The target was a rhodanese domain-containing protein from Bdellovibrionota.

Target sequence: MEIVPSKVAGWIEQNKEFNFLDVRRDDEREKSTLGGFHIPLHELEARYQELPRDKKPLIIYCHHGVRSLYATQFLKYHGYDALSLAGGIDLWSQEIDPSIPRY

Starting nanobody, numbered sequentially along the chain: EVQLVESGGGLVQPGGSLRLSCAASGSIAGFDIAAWYRQAPGKGRELVAGIWRGGTAYYADSVKGRFTISRDNAKNTLYLQMNSLRPEDTAVYYCAFIKIDEVRDSPTDYWGQGTLVTVSS

All structures and binding outcomes described here were computed by a model, and none was measured.

The first round made three swaps in the binder's CDR3: I to F at position 98, I to L at 100 and D to Y at 105. The predicted outcome was a large loss of binding. Both isoleucines had rested against target Y70, with I100 also reaching target L41, while D105 had formed a salt bridge with target R67 and a hydrogen bond to the target backbone at H64. The variant could not be placed reliably, and no single swap could be blamed. The starting design remained the baseline.

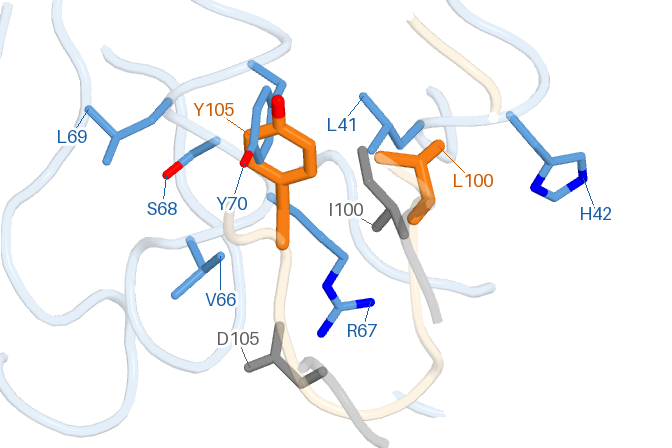
D to Y at 105 and I to L at 100, laid onto the earlier pose near target L41, H42, R67 and Y70, with old side chains gray, new ones orange and target residues blue. Only one of the repeated predictions is pictured each time, with dashes for its possible hydrogen bonds; the text follows the consensus of the predictions, so the two can differ.

Swapping I to V at position 98 of the baseline shifted predicted binding unfavorably. Valine keeps the branched, hydrophobic character of isoleucine but is a carbon shorter, so it may have fallen short of the target's Y70 ring. The model gave no dependable complex in which to check this.

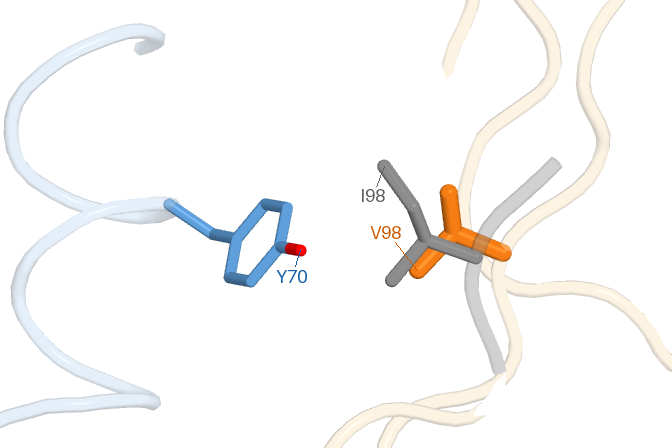
I to V at 98, beside target Y70.

With A to G at position 57, in CDR2, predicted affinity stayed about the same. Neither residue made lasting contact with the target, so the methyl group seemed dispensable. The neighboring binder Y58 picked up a hydrogen bond to target Q73 without apparent benefit, and the swap was not kept.

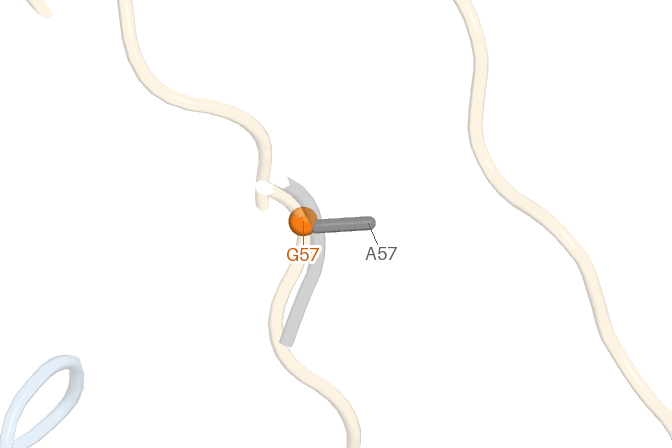
A to G at 57, with no target residue near enough to draw.

The outcome of I to V at position 100 was a predicted loss of binding. The isoleucine had lain against both L41 and Y70 of the target, and a shorter side chain would probably span the two less well. Its placement remained uncertain, however, and the baseline stood.

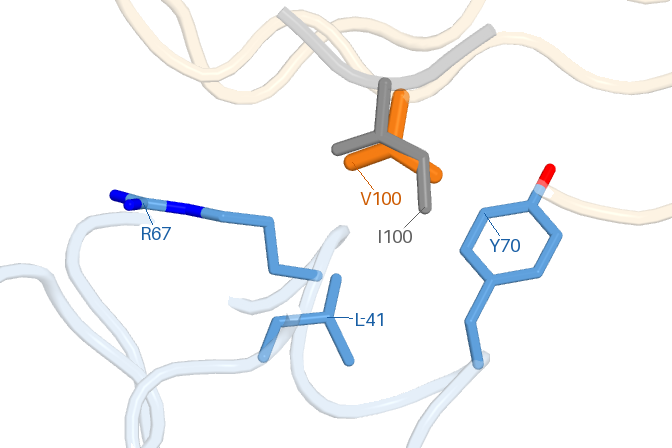
I to V at 100, with target L41, R67 and Y70.

Placed alone in the baseline, D to Y at position 105 moved predicted binding sharply downward. The aspartate had offered a compact negative charge to target R67 while also bonding to the backbone of target H64. A bulky, neutral tyrosine cannot form that salt bridge, and no convincing pose emerged. This swap would have been enough to account for the first round, though that did not clear the other two.

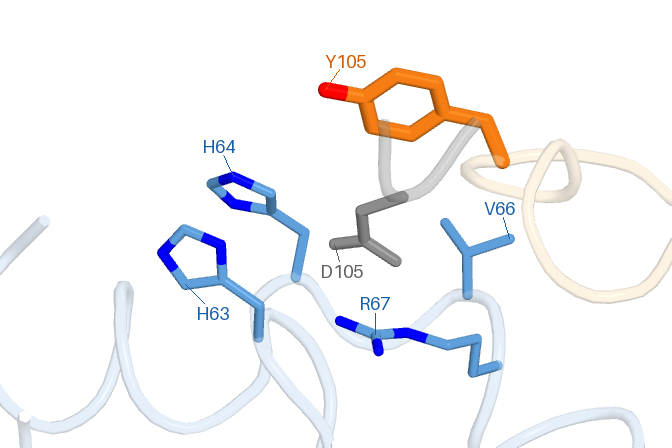
D to Y at 105, laid onto the earlier pose near target H63, H64, V66 and R67.

For W to I at position 52, in CDR2, predicted affinity fell steeply. The broad tryptophan ring had covered target L41, E45 and F74 at once. The model could not settle the variant on the target, but the likely lesson was that a hydrophobic side chain is not enough here without the ring's flat area.

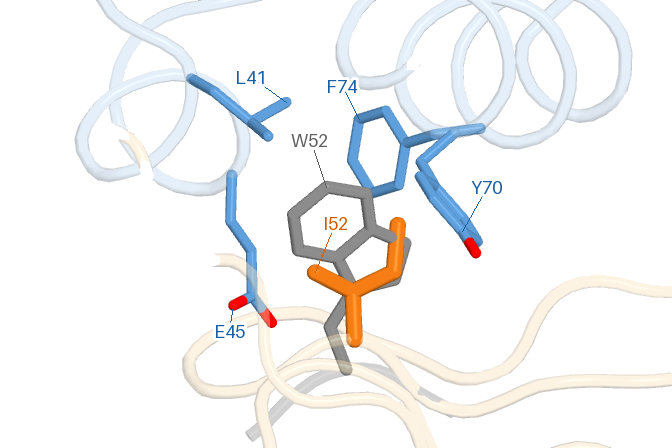
W to I at 52, laid onto the earlier pose among target L41, E45, Y70 and F74.

The next round combined G to Y at position 54, A to G at 57 and D to Y at 105, and the result was a predicted loss of binding. Binder G54 had hydrogen-bonded through its backbone to target E45, and the tyrosine at 105 again removed the charge facing target R67. The drop was smaller than with that tyrosine alone, but without a trustworthy pose there were no contacts to explain why.

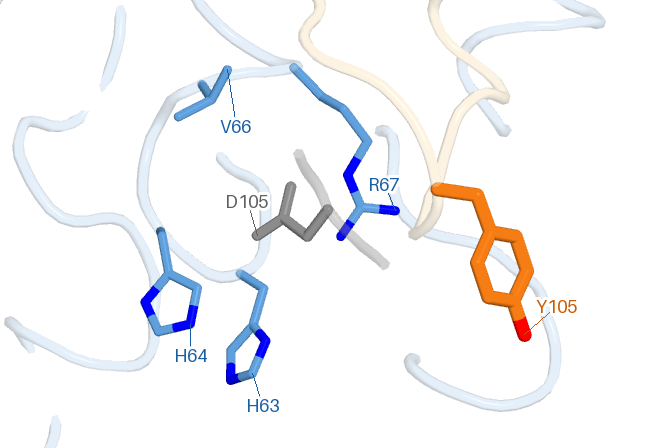
D to Y at 105, laid onto the earlier pose beside target H63, H64, V66 and R67.

Introducing D to E at position 109, in CDR3, shifted predicted binding favorably. The aspartate had made no consistent contact, whereas the glutamate hydrogen-bonded to target Y70, presumably because one more methylene brought the same charge within reach of the hydroxyl. Binder Y58 also gained a hydrogen bond to target Q73, and binder E102 and D105 each gained a backbone-mediated bond with target R67. This variant became the baseline.

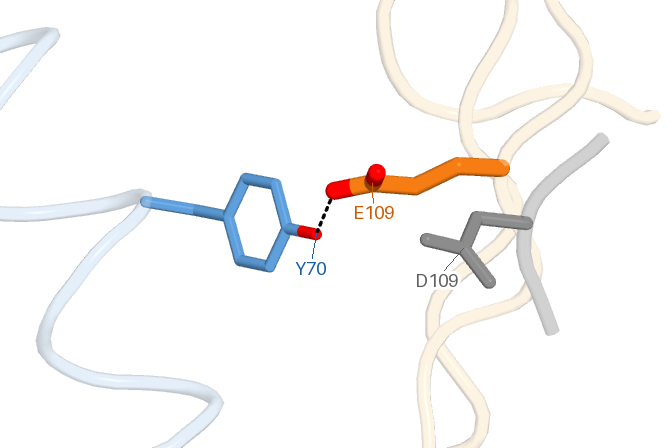
D to E at 109, next to target Y70.

With I to Y at position 33 in CDR1, I to Y at 98 and I to M at 100, predicted affinity dropped a long way. All three isoleucines had leaned on target Y70. Two added aromatic rings and a flexible methionine may have spoiled the fit around it, but the pose was too uncertain to say, and the swaps could not be separated.

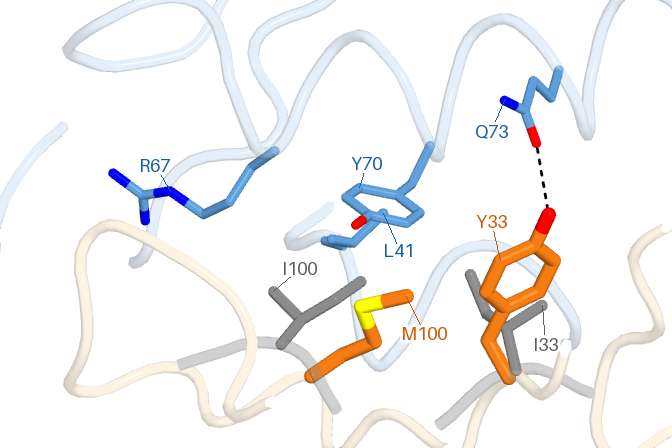
I to M at 100 and I to Y at 33, with target L41, R67, Y70 and Q73.

The outcome of A to L at position 34, in CDR1, was no real change in predicted binding. Neither side chain engaged the target in a sustained way, so the added hydrophobic bulk apparently had nothing to contribute at the interface. The baseline kept its alanine.

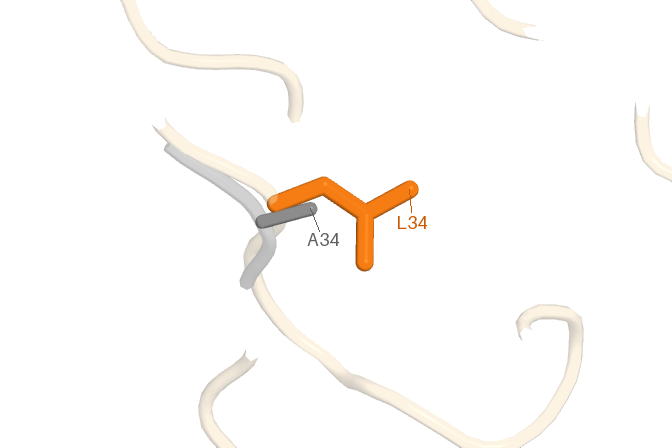
A to L at 34, with no target residue close enough to show.

Putting Y to A at position 58 into the baseline's CDR2 weakened predicted binding. The tyrosine had hydrogen-bonded to target Q73 and lain across target Q73, F74 and Y77, while the alanine touched only Y77 and H78 on that helix. Over in CDR3, binder E102 lost its hydrogen bonds to target H42 and R67, suggesting that the ring helped seat the whole nanobody.

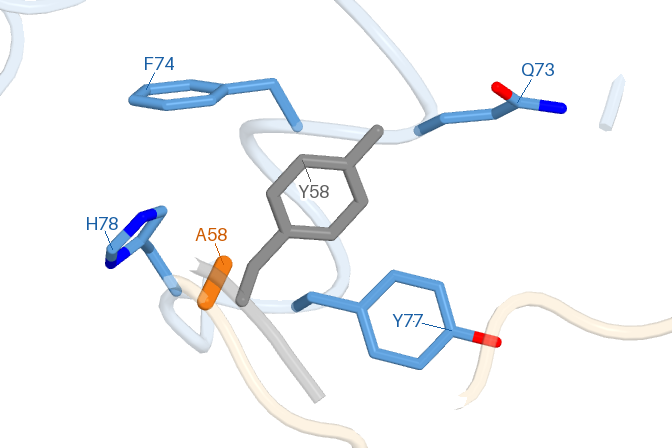
Y to A at 58, facing target Q73, F74, Y77 and H78.

Predicted affinity went down for the combination of R to Y at position 53, V to L at 103 and D to S at 105. Binder positions 53 and 103 only grazed target E45 and R25, respectively, before and after. The serine hydrogen-bonded to target H63 and, through its backbone, to target R67, but the salt bridge was gone. Binder I100 also left target Y70, and binder Y58 lost its bond to target Q73, though a few new contacts formed elsewhere. The missing charge was the likeliest cause, but this round did not isolate it.

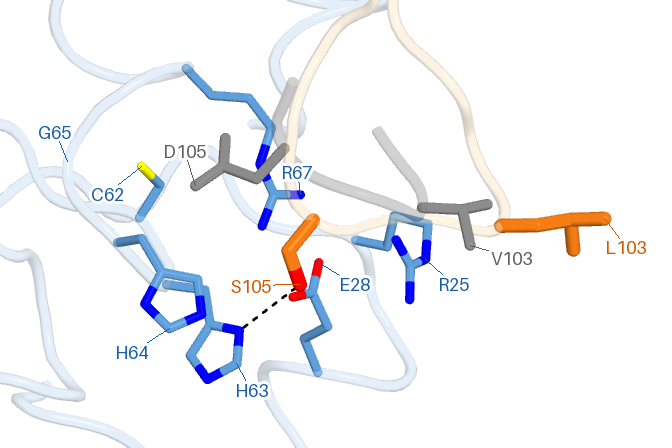
D to S at 105 and V to L at 103, with target R25, H63, H64 and R67.

Making I to K at position 33, P to H at 107 and E to R at 109 together brought no real change in predicted binding. The lysine stayed against target Y70 and added a hydrogen bond to target Q73. In CDR3, the histidine kept the proline's contacts with target V66 and Y70 and hydrogen-bonded to Y70, while the arginine gave up the glutamate's bond to that residue. Binder W52 traded target L41 for Y70. Gains and losses may have cancelled, and the baseline was unchanged.

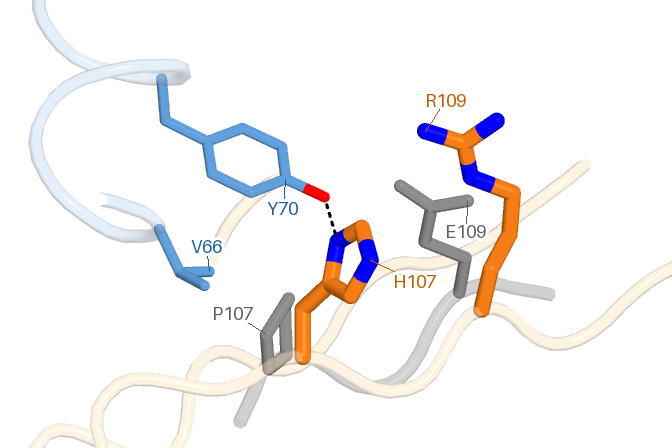
P to H at 107 and E to R at 109, near target V66 and Y70.

Swapping Y to T at position 58, I to L at 98 and P to F at 107 left predicted binding about where it was. The nanobody shifted on the target, and in that pose the threonine still hydrogen-bonded to target Q73 and touched F74 and Y77. The leucine retained target Y70, while the phenylalanine lay on target V66 and R67. Binder I100 lost Y70 as framework Y37 took it up. This looked like a comparable alternative fit, and it was not carried forward.

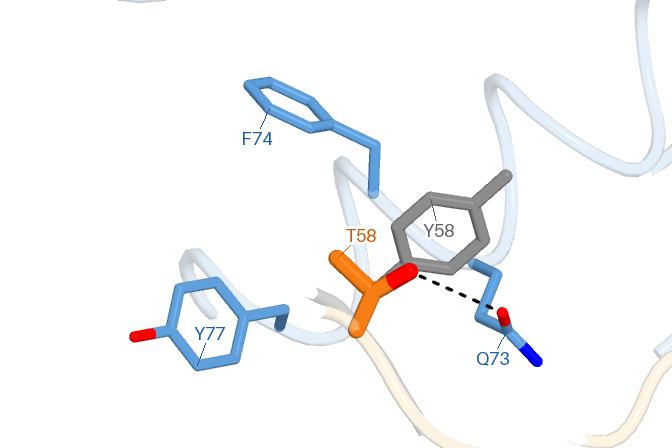
Y to T at 58, with the old binder laid onto the new pose beside target Q73, F74 and Y77.

For A to S at position 29, V to R at 103 and P to A at 107, predicted affinity rose substantially. The serine, in CDR1, made no persistent contact, and the arginine sat near target R25, a like-charge pairing that would ordinarily be unfavorable. The alanine kept target Y70 but let go of V66. Binder E102 lost a bond to the backbone of target H42, while binder D105 gained bonds to the target backbone at H63 and G65. Removing the proline may have let CDR3 settle more closely against that loop, although no swap was tested alone. All three entered the baseline.

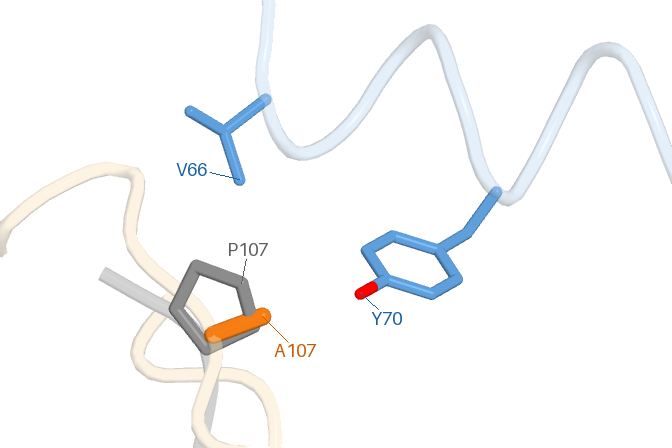
P to A at 107, with target V66 and Y70.

The outcome of Y to F at position 58 was a predicted loss of binding. Without the hydroxyl, the hydrogen bond to target Q73 disappeared, and the ring kept target Q73 and Y77 but lost F74 and H78. Binder Y37 also lost a bond to Q73, and binder W52 came off target L44. Taken with the alanine and threonine variants, this suggested that a hydroxyl helps position this part of the binder.

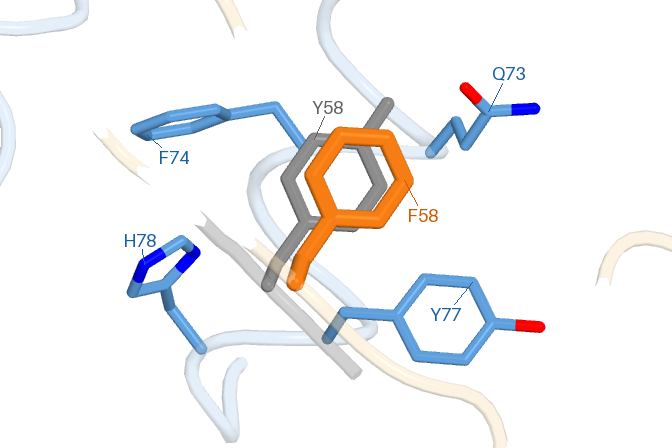
Y to F at 58, against target Q73, F74, Y77 and H78.

On its own in the baseline, D to S at position 105 shifted predicted binding strongly for the worse. The aspartate had by then been bonding to the target backbone at H63, H64, G65 and R67, besides pairing with the R67 charge. Serine managed only a hydrogen bond to R67, and binder E102 lost its backbone bond to that residue. Since small and large neutral replacements both fared poorly, the carboxylate itself appeared to be what mattered.

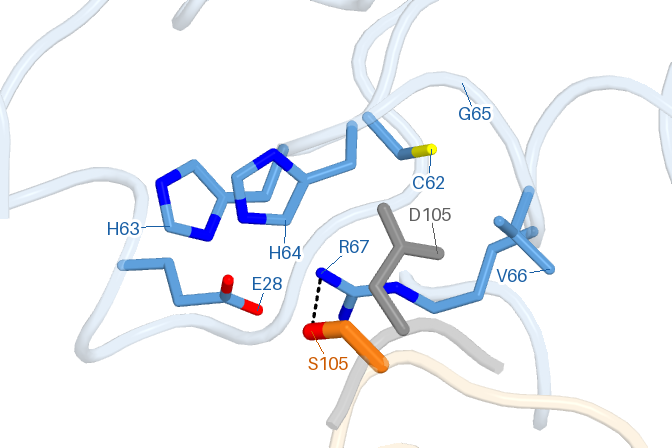
D to S at 105, beside the target stretch from C62 to R67.

With A to I at position 107, predicted affinity fell markedly. The isoleucine reached target V66 as well as Y70, but binder I100 lost target Y70, and binder E102 lost its packing against target H42 and its backbone bond to R67. Size alone was an unlikely explanation, since histidine and phenylalanine had been tolerated alongside other swaps. Branching close to the backbone may instead have distorted CDR3. The alanine stayed.

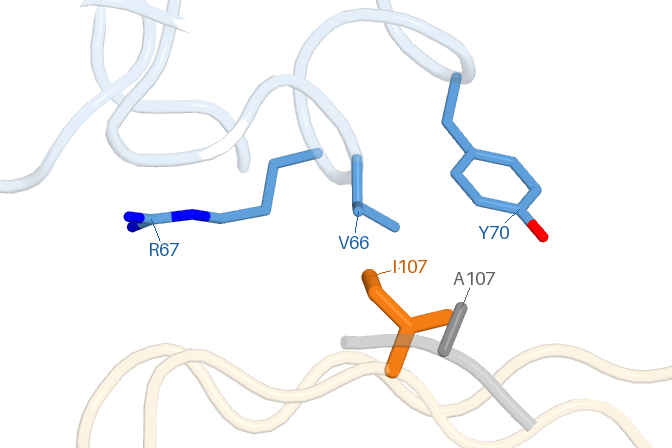
A to I at 107, with target V66, R67 and Y70.

The best design overall carried A to S at 29, V to R at 103, P to A at 107 and D to E at 109. It was predicted to bind far better than the start, with a confidently modelled interface.

Final sequence: EVQLVESGGGLVQPGGSLRLSCAASGSISGFDIAAWYRQAPGKGRELVAGIWRGGTAYYADSVKGRFTISRDNAKNTLYLQMNSLRPEDTAVYYCAFIKIDERRDSATEYWGQGTLVTVSS

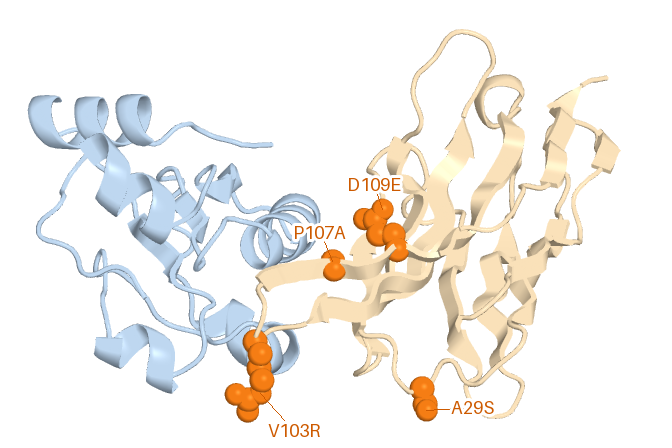
The final complex, with the target pale blue, the binder pale orange and the side chains that differ from the start as orange spheres.

For this target, the predictions favored an aspartate at binder position 105, paired with target R67 and bonded to the backbone of the adjoining loop. Around target Y70 they favored aliphatic side chains, with isoleucines at 33, 98 and 100 and alanine at 107, plus a glutamate at 109 long enough to hydrogen-bond to it. In CDR2 they favored a broad tryptophan at 52 over target L41 and F74, and a hydroxyl-bearing residue at 58, tyrosine being the best supported, for target Q73. Binder G54, G55 and T56 held target E45, and binder E102 held target H42, though none of these was tested singly. Positions 34 and 57 mattered little, and the separate worth of binder S29, R103 and A107 remained unknown. The predictions argued against a neutral residue at 105, valine at 98 or 100, isoleucine at 52 or 107, and loss of the hydroxyl at 58.